Fitting a Minibinder to a Bacterial ATPase Domain

The surface our binder covers is built mostly from helices, with exposed hydrophobic side chains set among charged and polar ones. It belongs to a bacterial histidine kinase/HSP90-like ATPase domain-containing protein.

Here is the target: MEYAVIQKAFDWVVRASGEGFLQESEYCQTRDVFLGRLDHLRLAWERVPMKDAPLLIAVLGEIGNNAYDHNLGNWRDVPGAYFAIDQDKRLFVIADRGQGIKQTIARVKPDIQNDENALRAAFTETISGRSPEQRGNGLKFVKAAIEQNQWRLECYSGTAVIRFEGGETFLQAHQQAMQGTVTAIHL

And here is the starting design, a 69-residue minibinder that meets it with two helices: MDEELRELQRRFYRFFDNLIDELLRYFEEAPPPERSEVLNAYARLYSIFYSILLALRRRYRRRRRRRRR

Predicted starting complex, target first:
Amino acid sequence: MEYAVIQKAFDWVVRASGEGFLQESEYCQTRDVFLGRLDHLRLAWERVPMKDAPLLIAVLGEIGNNAYDHNLGNWRDVPGAYFAIDQDKRLFVIADRGQGIKQTIARVKPDIQNDENALRAAFTETISGRSPEQRGNGLKFVKAAIEQNQWRLECYSGTAVIRFEGGETFLQAHQQAMQGTVTAIHL
Amino acid sequence: MDEELRELQRRFYRFFDNLIDELLRYFEEAPPPERSEVLNAYARLYSIFYSILLALRRRYRRRRRRRRR
């Protein structure tokens, strides 16, 4: 893998123990820490403006907050999220060692059979079950934002990956299974 | 106090999650330029909420430090 920040996310999520693996600068044990890191990024972009910065902040917020909203009490061993940035490559990575997308989506779509279908549902399918109390559509906002700006996203969970690039959606099997989620956004 | 801030945070994220659900239904019928304008406005609103939340968290932390001495 050519991107160190993505490779570290994979290494963290797939290893047997996640404790002590991440450096402080990339580990957001709590939502408060994550939001602080995101605010630091927002303030930096007020000084050195970046096109569509508010939209990217919102996208990163939805992805990162899903880790804390949908994984409460379901962390494998280490709570929180990995959040790392390669500014030169305009690459943003968020990962967690939670229950994964399939488990989360199964709450609103109990007939979900596999990780590929779960990723499709999370990012592309309108949840019609009239369950307004459940968070389930923030990733659809993410997809819309990625398409608007022609950014590239890849999201790994379980045995599958979904990719959005060039206005197209690619859904594929991924041989290295994981319990958790790795999401990367390339601007 | 930490509880009150967490509850406010939950309410805001839930509000934005419900709002995006409604906007996505509009997007199925809206022309692309209008869809783009609405999405960017939603993002700006989200960013403002986020800044408010963090400002409140900073004030809460300062007050707790001062109470120690």

All structures and binding effects here are model predictions, not experimental findings. Each trial mutates the best design so far and is compared with it.

We begin on the binder's second helix with N40->L + A43->E. N40 hydrogen-bonds to the target's Q148, and A43 rests against the target's L55. The variant is predicted to bind worse. No reliable pose emerges, so the starting design stays. Losing a hydrogen bond could hurt, as could putting a charge beside a leucine, and this trial cannot separate the two.

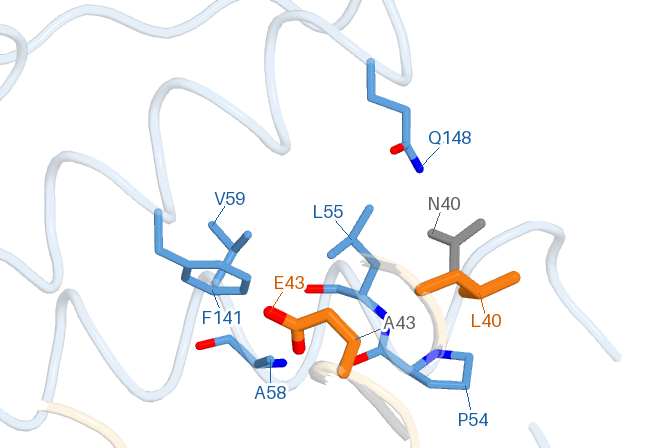
N40->L + A43->E laid onto the starting pose near target L55 and Q148, with old side chains gray, new ones orange and target residues blue. In every panel, a dashed line is a polar contact in that particular model; a bond that most other predictions lack is treated as absent in the text.

Trial 2 is S36->E, at a serine that also hydrogen-bonds to the target's Q148. The mutation likely leaves complex formation unaffected, and we keep serine. The glutamate's placement is uncertain, but the serine's bond seems dispensable.

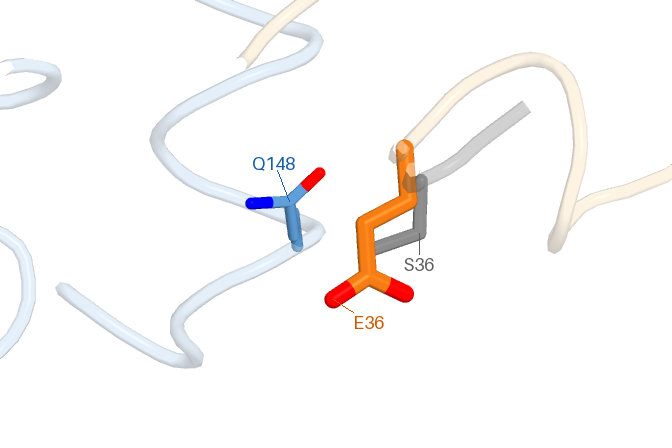
S36->E beside target Q148.

Trial 3 combines L54->F + R57->S. The leucine lies against the target's L35 and D39, and the arginine forms a salt bridge with its D32. Predicted binding is about as tight as before, and neither mutation is kept. Without a dependable pose, we cannot tell whether both are harmless or one offsets the other.

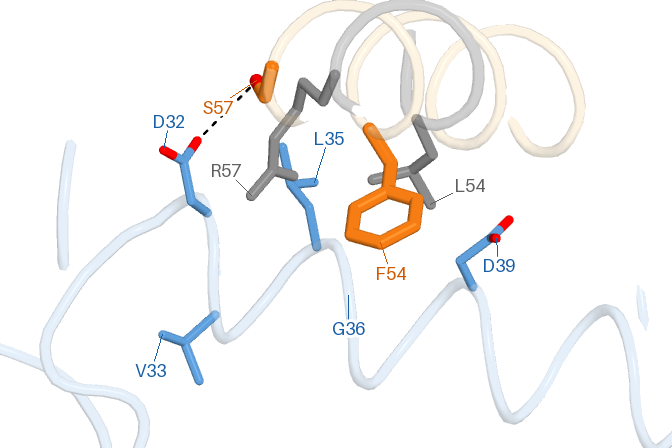
L54->F + R57->S near target D32, L35 and D39.

Trial 4, A43->V, changes only the alanine facing the target's L55. This variant is predicted to bind worse and is dropped. Its pose is unresolved, but valine adds branching right beside the backbone, and I suspect there is too little room for it.

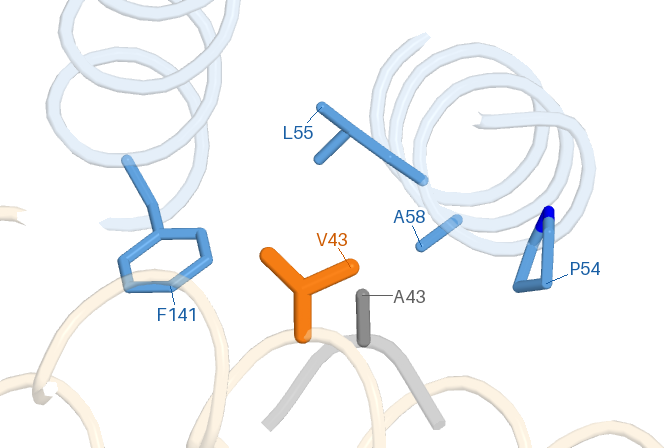
A43->V near target P54, L55 and A58.

Trial 5 takes us to the first helix with R10->K. The arginine has no lasting contact with the target. The swap likely makes no difference to complex formation. Lysine keeps the charge and finds no steady partner either, which probably explains the result. Arginine stays.

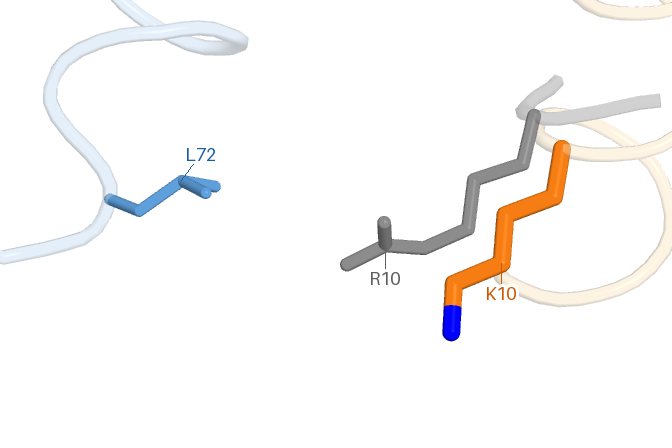
R10->K with target L72.

Trial 6, R58->N, removes the binder's salt bridge to the target's D39. The variant is expected to bind about as tightly as the best design so far and is not adopted. We cannot place the asparagine with confidence, but exposed salt bridges often contribute little, because water competes for both charges.

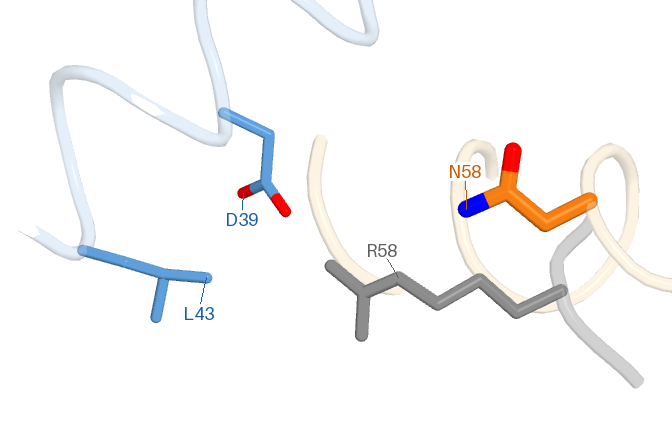
R58->N near target D39 and L43.

Trial 7 is Y42->K, where the binder's tyrosine leans on the target's F141. The lysine variant is predicted to bind worse, so tyrosine remains. There is no trustworthy pose, though a flexible, charged chain is plausibly a poor substitute for a ring against phenylalanine.

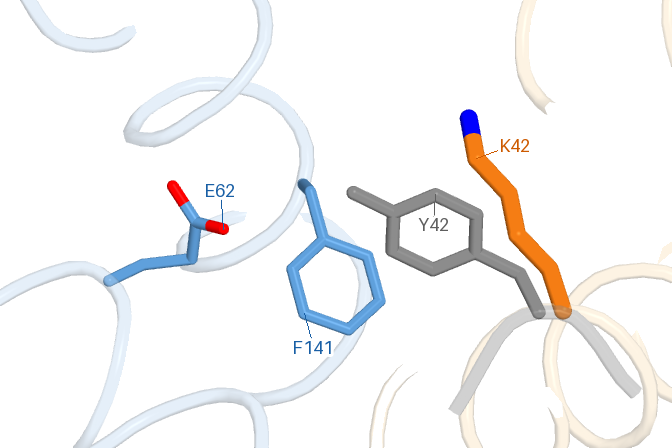
Y42->K near target E62 and F141.

Trial 8, A43->R, returns to the alanine against the target's L55. The mutation likely disfavors complex formation and is discarded. Again the pose is uncertain. Glutamate, valine and arginine differ widely in chemistry but are all larger than alanine, which points toward crowding.

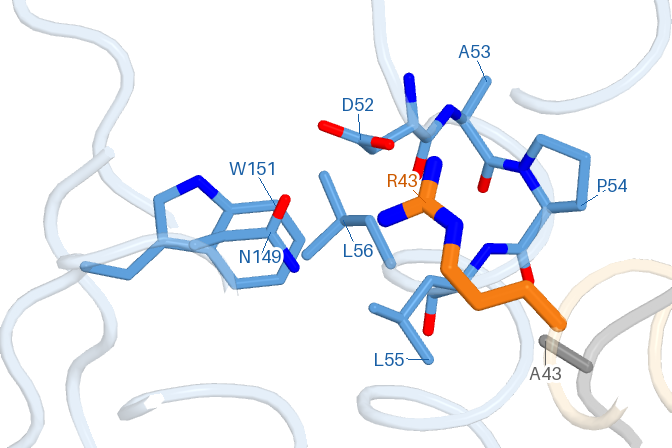
A43->R laid onto the starting pose near target P54, L55 and N149.

Trial 9 pairs R10->W + S36->Y, replacing the arginine that lacks a steady partner and the serine bonded to the target's Q148. Predicted binding is about level with the best design so far, and we keep neither. The tryptophan only grazes the target's D69. The tyrosine lies against the target's Q148 and hydrogen-bonds to its D52, while the binder's N40 loses its bond to Q148. Gains and losses may simply cancel.

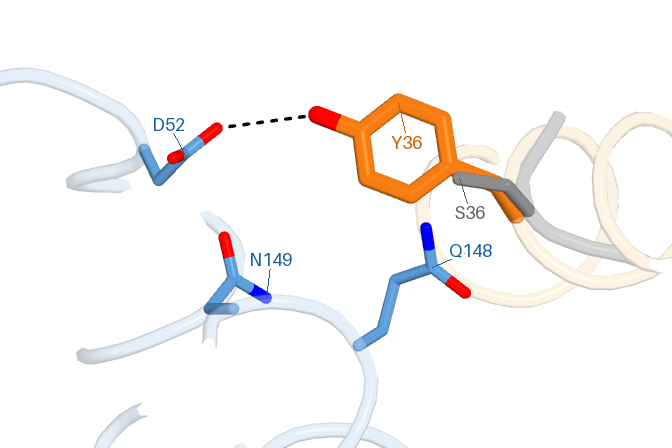
S36->Y near target D52, Q148 and N149.

Trial 10 is S47->V, at a second-helix serine that only brushes the target's R42 and P54. The variant is predicted to bind better and becomes the best design so far. Valine settles against the target's R42, P54 and I57, probably filling a hydrophobic space that serine leaves open. The first helix gains contacts too: binder R10 meets target P132, and binder D17 and D21 hydrogen-bond to target N137 and T126, respectively.

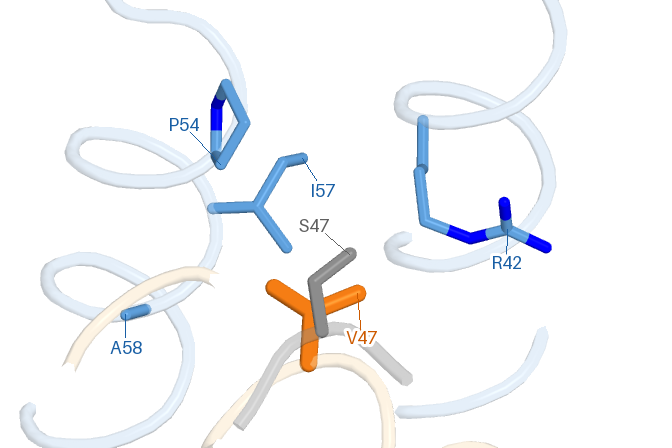
S47->V among target R42, P54, I57 and A58.

Trial 11 adds Y50->L + R61->Y. In the current design, Y50 touches the target's L35 and hydrogen-bonds to its N65 and the backbone of its G61, while R61 forms a salt bridge with the target's D32. Together the mutations likely favor complex formation, and both are carried forward. Leucine nestles against the target's L35, L38 and D39, and the new tyrosine has no stable contact.

The pose also shifts. Binder D21 and L24 gain contacts with target N137, while the first helix loses contacts with target P132 and R135. Leucine among leucines is an appealing explanation, but neither mutation is tested alone, so the credit belongs to the pair.

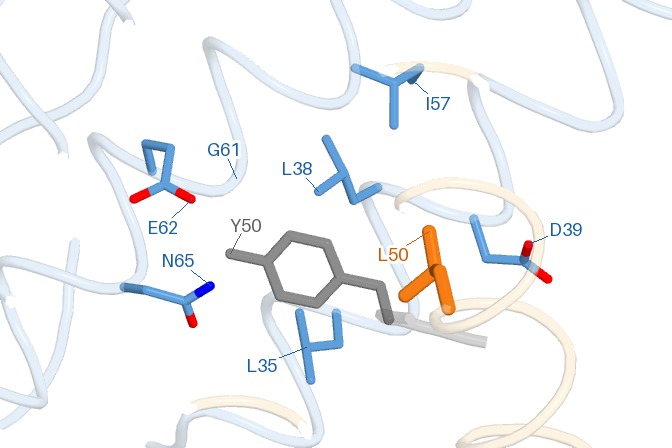
Y50->L near target L35, L38, D39, G61 and N65.

Trial 12 is Y13->L, at a first-helix tyrosine resting on the target's N65. The variant is predicted to bind more tightly than the best design so far and takes its place. Leucine keeps that contact and adds the target's R31. Binder Q9 now reaches target R31 and L35, and binder D17 regains target R135. The smaller side chain may let this helix sit more snugly.

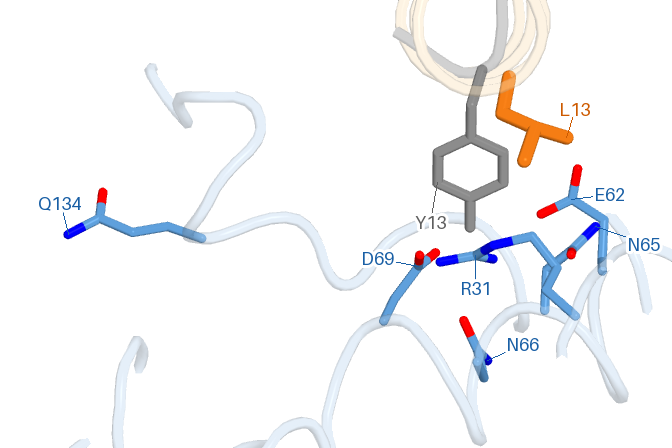
Y13->L near target R31, E62 and N65.

Trial 13, V47->Y, revisits the valine lying against the target's R42, P54 and I57. The variant is predicted to bind worse, and valine stays. Tyrosine touches the same residues and even hydrogen-bonds to the backbone of R42, so the contacts alone do not explain the decline.

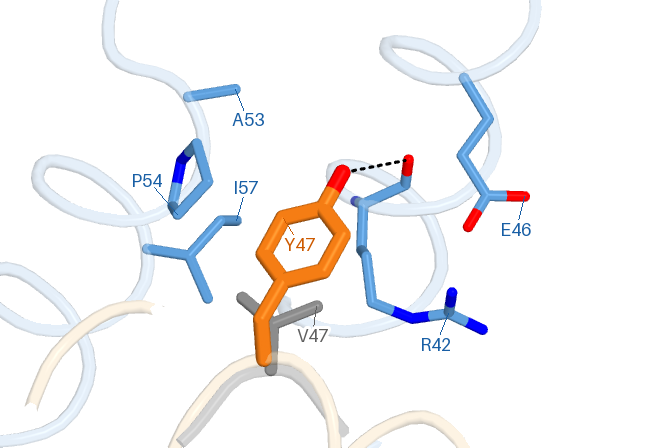
V47->Y near target R42, P54 and I57.

Trial 14 tries V47->W against that same patch. It likely leaves complex formation about where it is, and is not kept. Tryptophan retains valine's partners, reaches the target's A53 and hydrogen-bonds to its E46, while binder Q9 loses target R31. The added contacts may offset the cost of accommodating a ring.

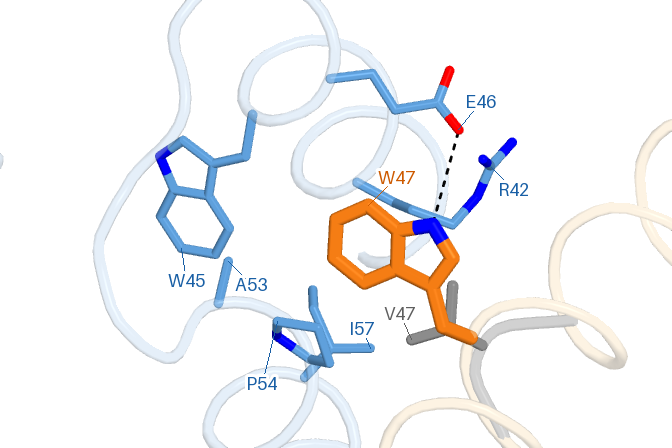
V47->W near target R42, E46, A53, P54 and I57.

Trial 15 is V47->F, again replacing the valine on the target's R42, P54 and I57. Predicted binding is far weaker than for the best design so far, so we retain valine. Phenylalanine covers that patch plus the target's A53, and binder S51 gains a hydrogen bond to target R42. However, binder S36 and N40 both lose their bonds to target Q148, perhaps because the ring disturbs how the helix sits. Size alone cannot be the reason, since the larger tryptophan is tolerated.

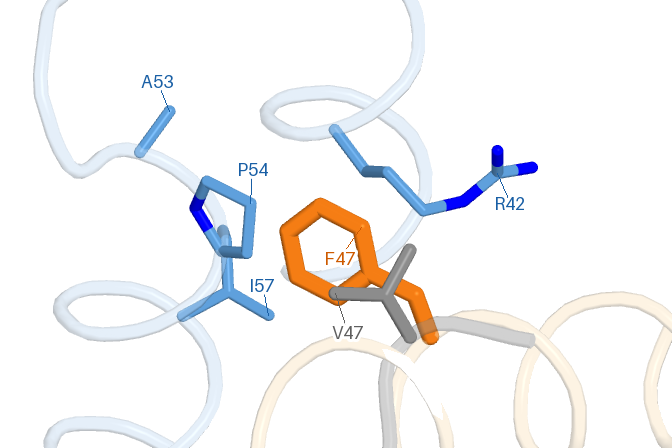
V47->F near target R42, A53, P54 and I57.

Trial 16, D21->I, changes the first-helix aspartate that hydrogen-bonds to the target's N137. The variant is predicted to bind worse and is set aside. Isoleucine touches the target's R135 and N137 but cannot supply that bond, and binder I20 loses contact with N137. This spot appears to prefer a polar partner.

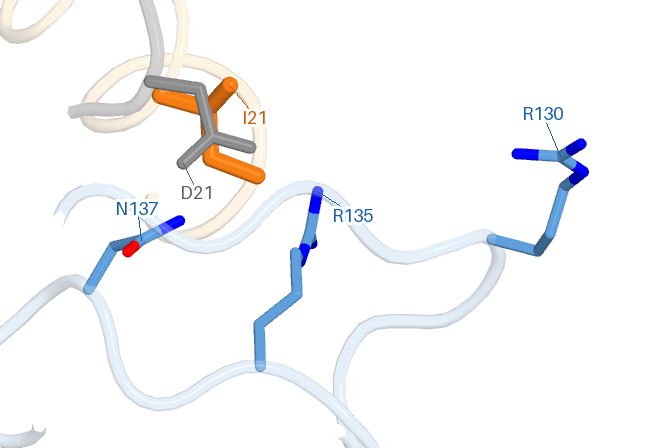
D21->I near target R130, R135 and N137.

Trial 17 is Y46->I. This second-helix tyrosine lies across the target's I57 and A58 and hydrogen-bonds to its N65. The mutation likely disfavors complex formation strongly, and tyrosine stays. No convincing pose results. Isoleucine is hydrophobic too, but presumably cannot replace the ring's reach and broad face, or its hydroxyl.

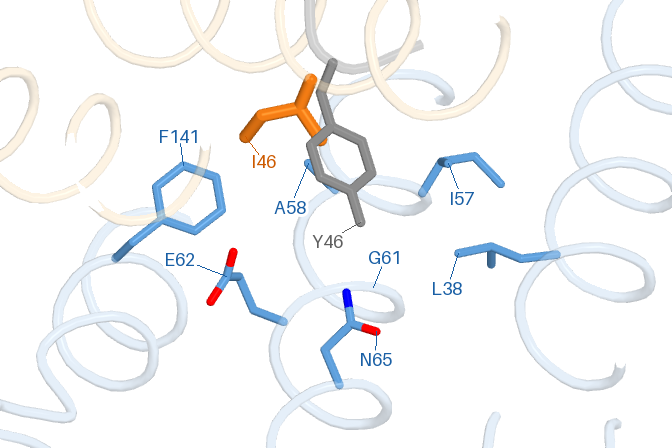
Y46->I near target I57, A58, N65 and F141.

Trial 18 is A43->G, at the alanine now touching the target's P54 and L55. The variant is predicted to bind more tightly than the best design so far, and we keep it. Glycine only skims the target's P54, L55 and A58, but binder L39 gains contact with L55. Hydrogen bonds are lost from binder S36 to target Q148 and from binder Y46 to target N65. Glycine usually costs a helix some stability, yet here removing a methyl group may allow a closer approach, consistent with the results for larger residues.

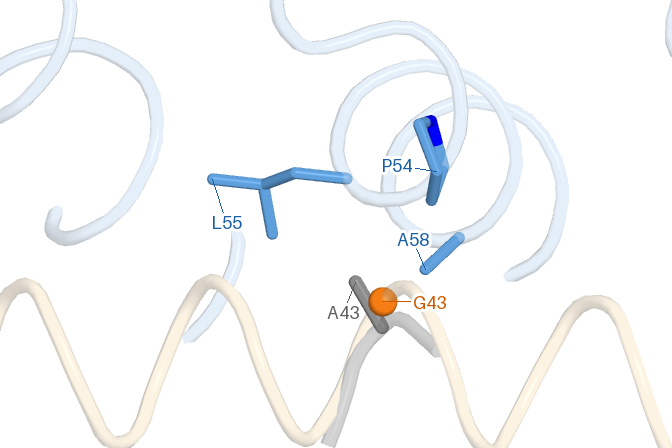
A43->G beside target P54, L55 and A58.

The best design overall thus carries Y13->L + A43->G + S47->V + Y50->L + R61->Y. It is predicted to bind far better than the starting design, with a confidently modelled interface.

Here is its sequence: MDEELRELQRRFLRFFDNLIDELLRYFEEAPPPERSEVLNAYGRLYVIFLSILLALRRRYYRRRRRRRR

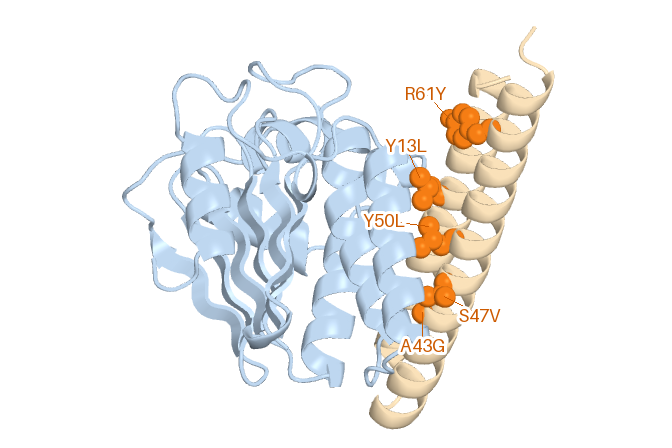
The final complex, with the target pale blue, the binder pale orange and side chains that differ from the start as orange spheres.

So what does this target want? The predictions favor a closely fitted, largely hydrophobic second helix. Binder position 42 prefers tyrosine to lysine against the target's F141. Position 46 strongly prefers tyrosine to isoleucine over the target's I57 and A58, although the final design does without its hydrogen bond. Position 47 suits a compact valine against the target's R42, P54 and I57, and position 43 does best with glycine. Leucine at 50 fits beside the target's L35 and L38, though its support comes from a paired mutation.

On the first helix, the predictions favor leucine at 13, against the target's R31 and N65, and a hydrogen-bonding aspartate at 21, facing its N137. Binder I20 and L39 both touch the target's F141 but remain untested, as does binder D17, which sits near the like charges of target E62 and D69. Binder positions 10, 36 and 58 appear more forgiving.

The predictions argue against anything larger than alanine at binder position 43, phenylalanine or tyrosine at 47, and giving up the ring at 42 or 46 or the polar side chain at 21. Against this surface, a close fit appears to matter more than collecting extra hydrogen bonds.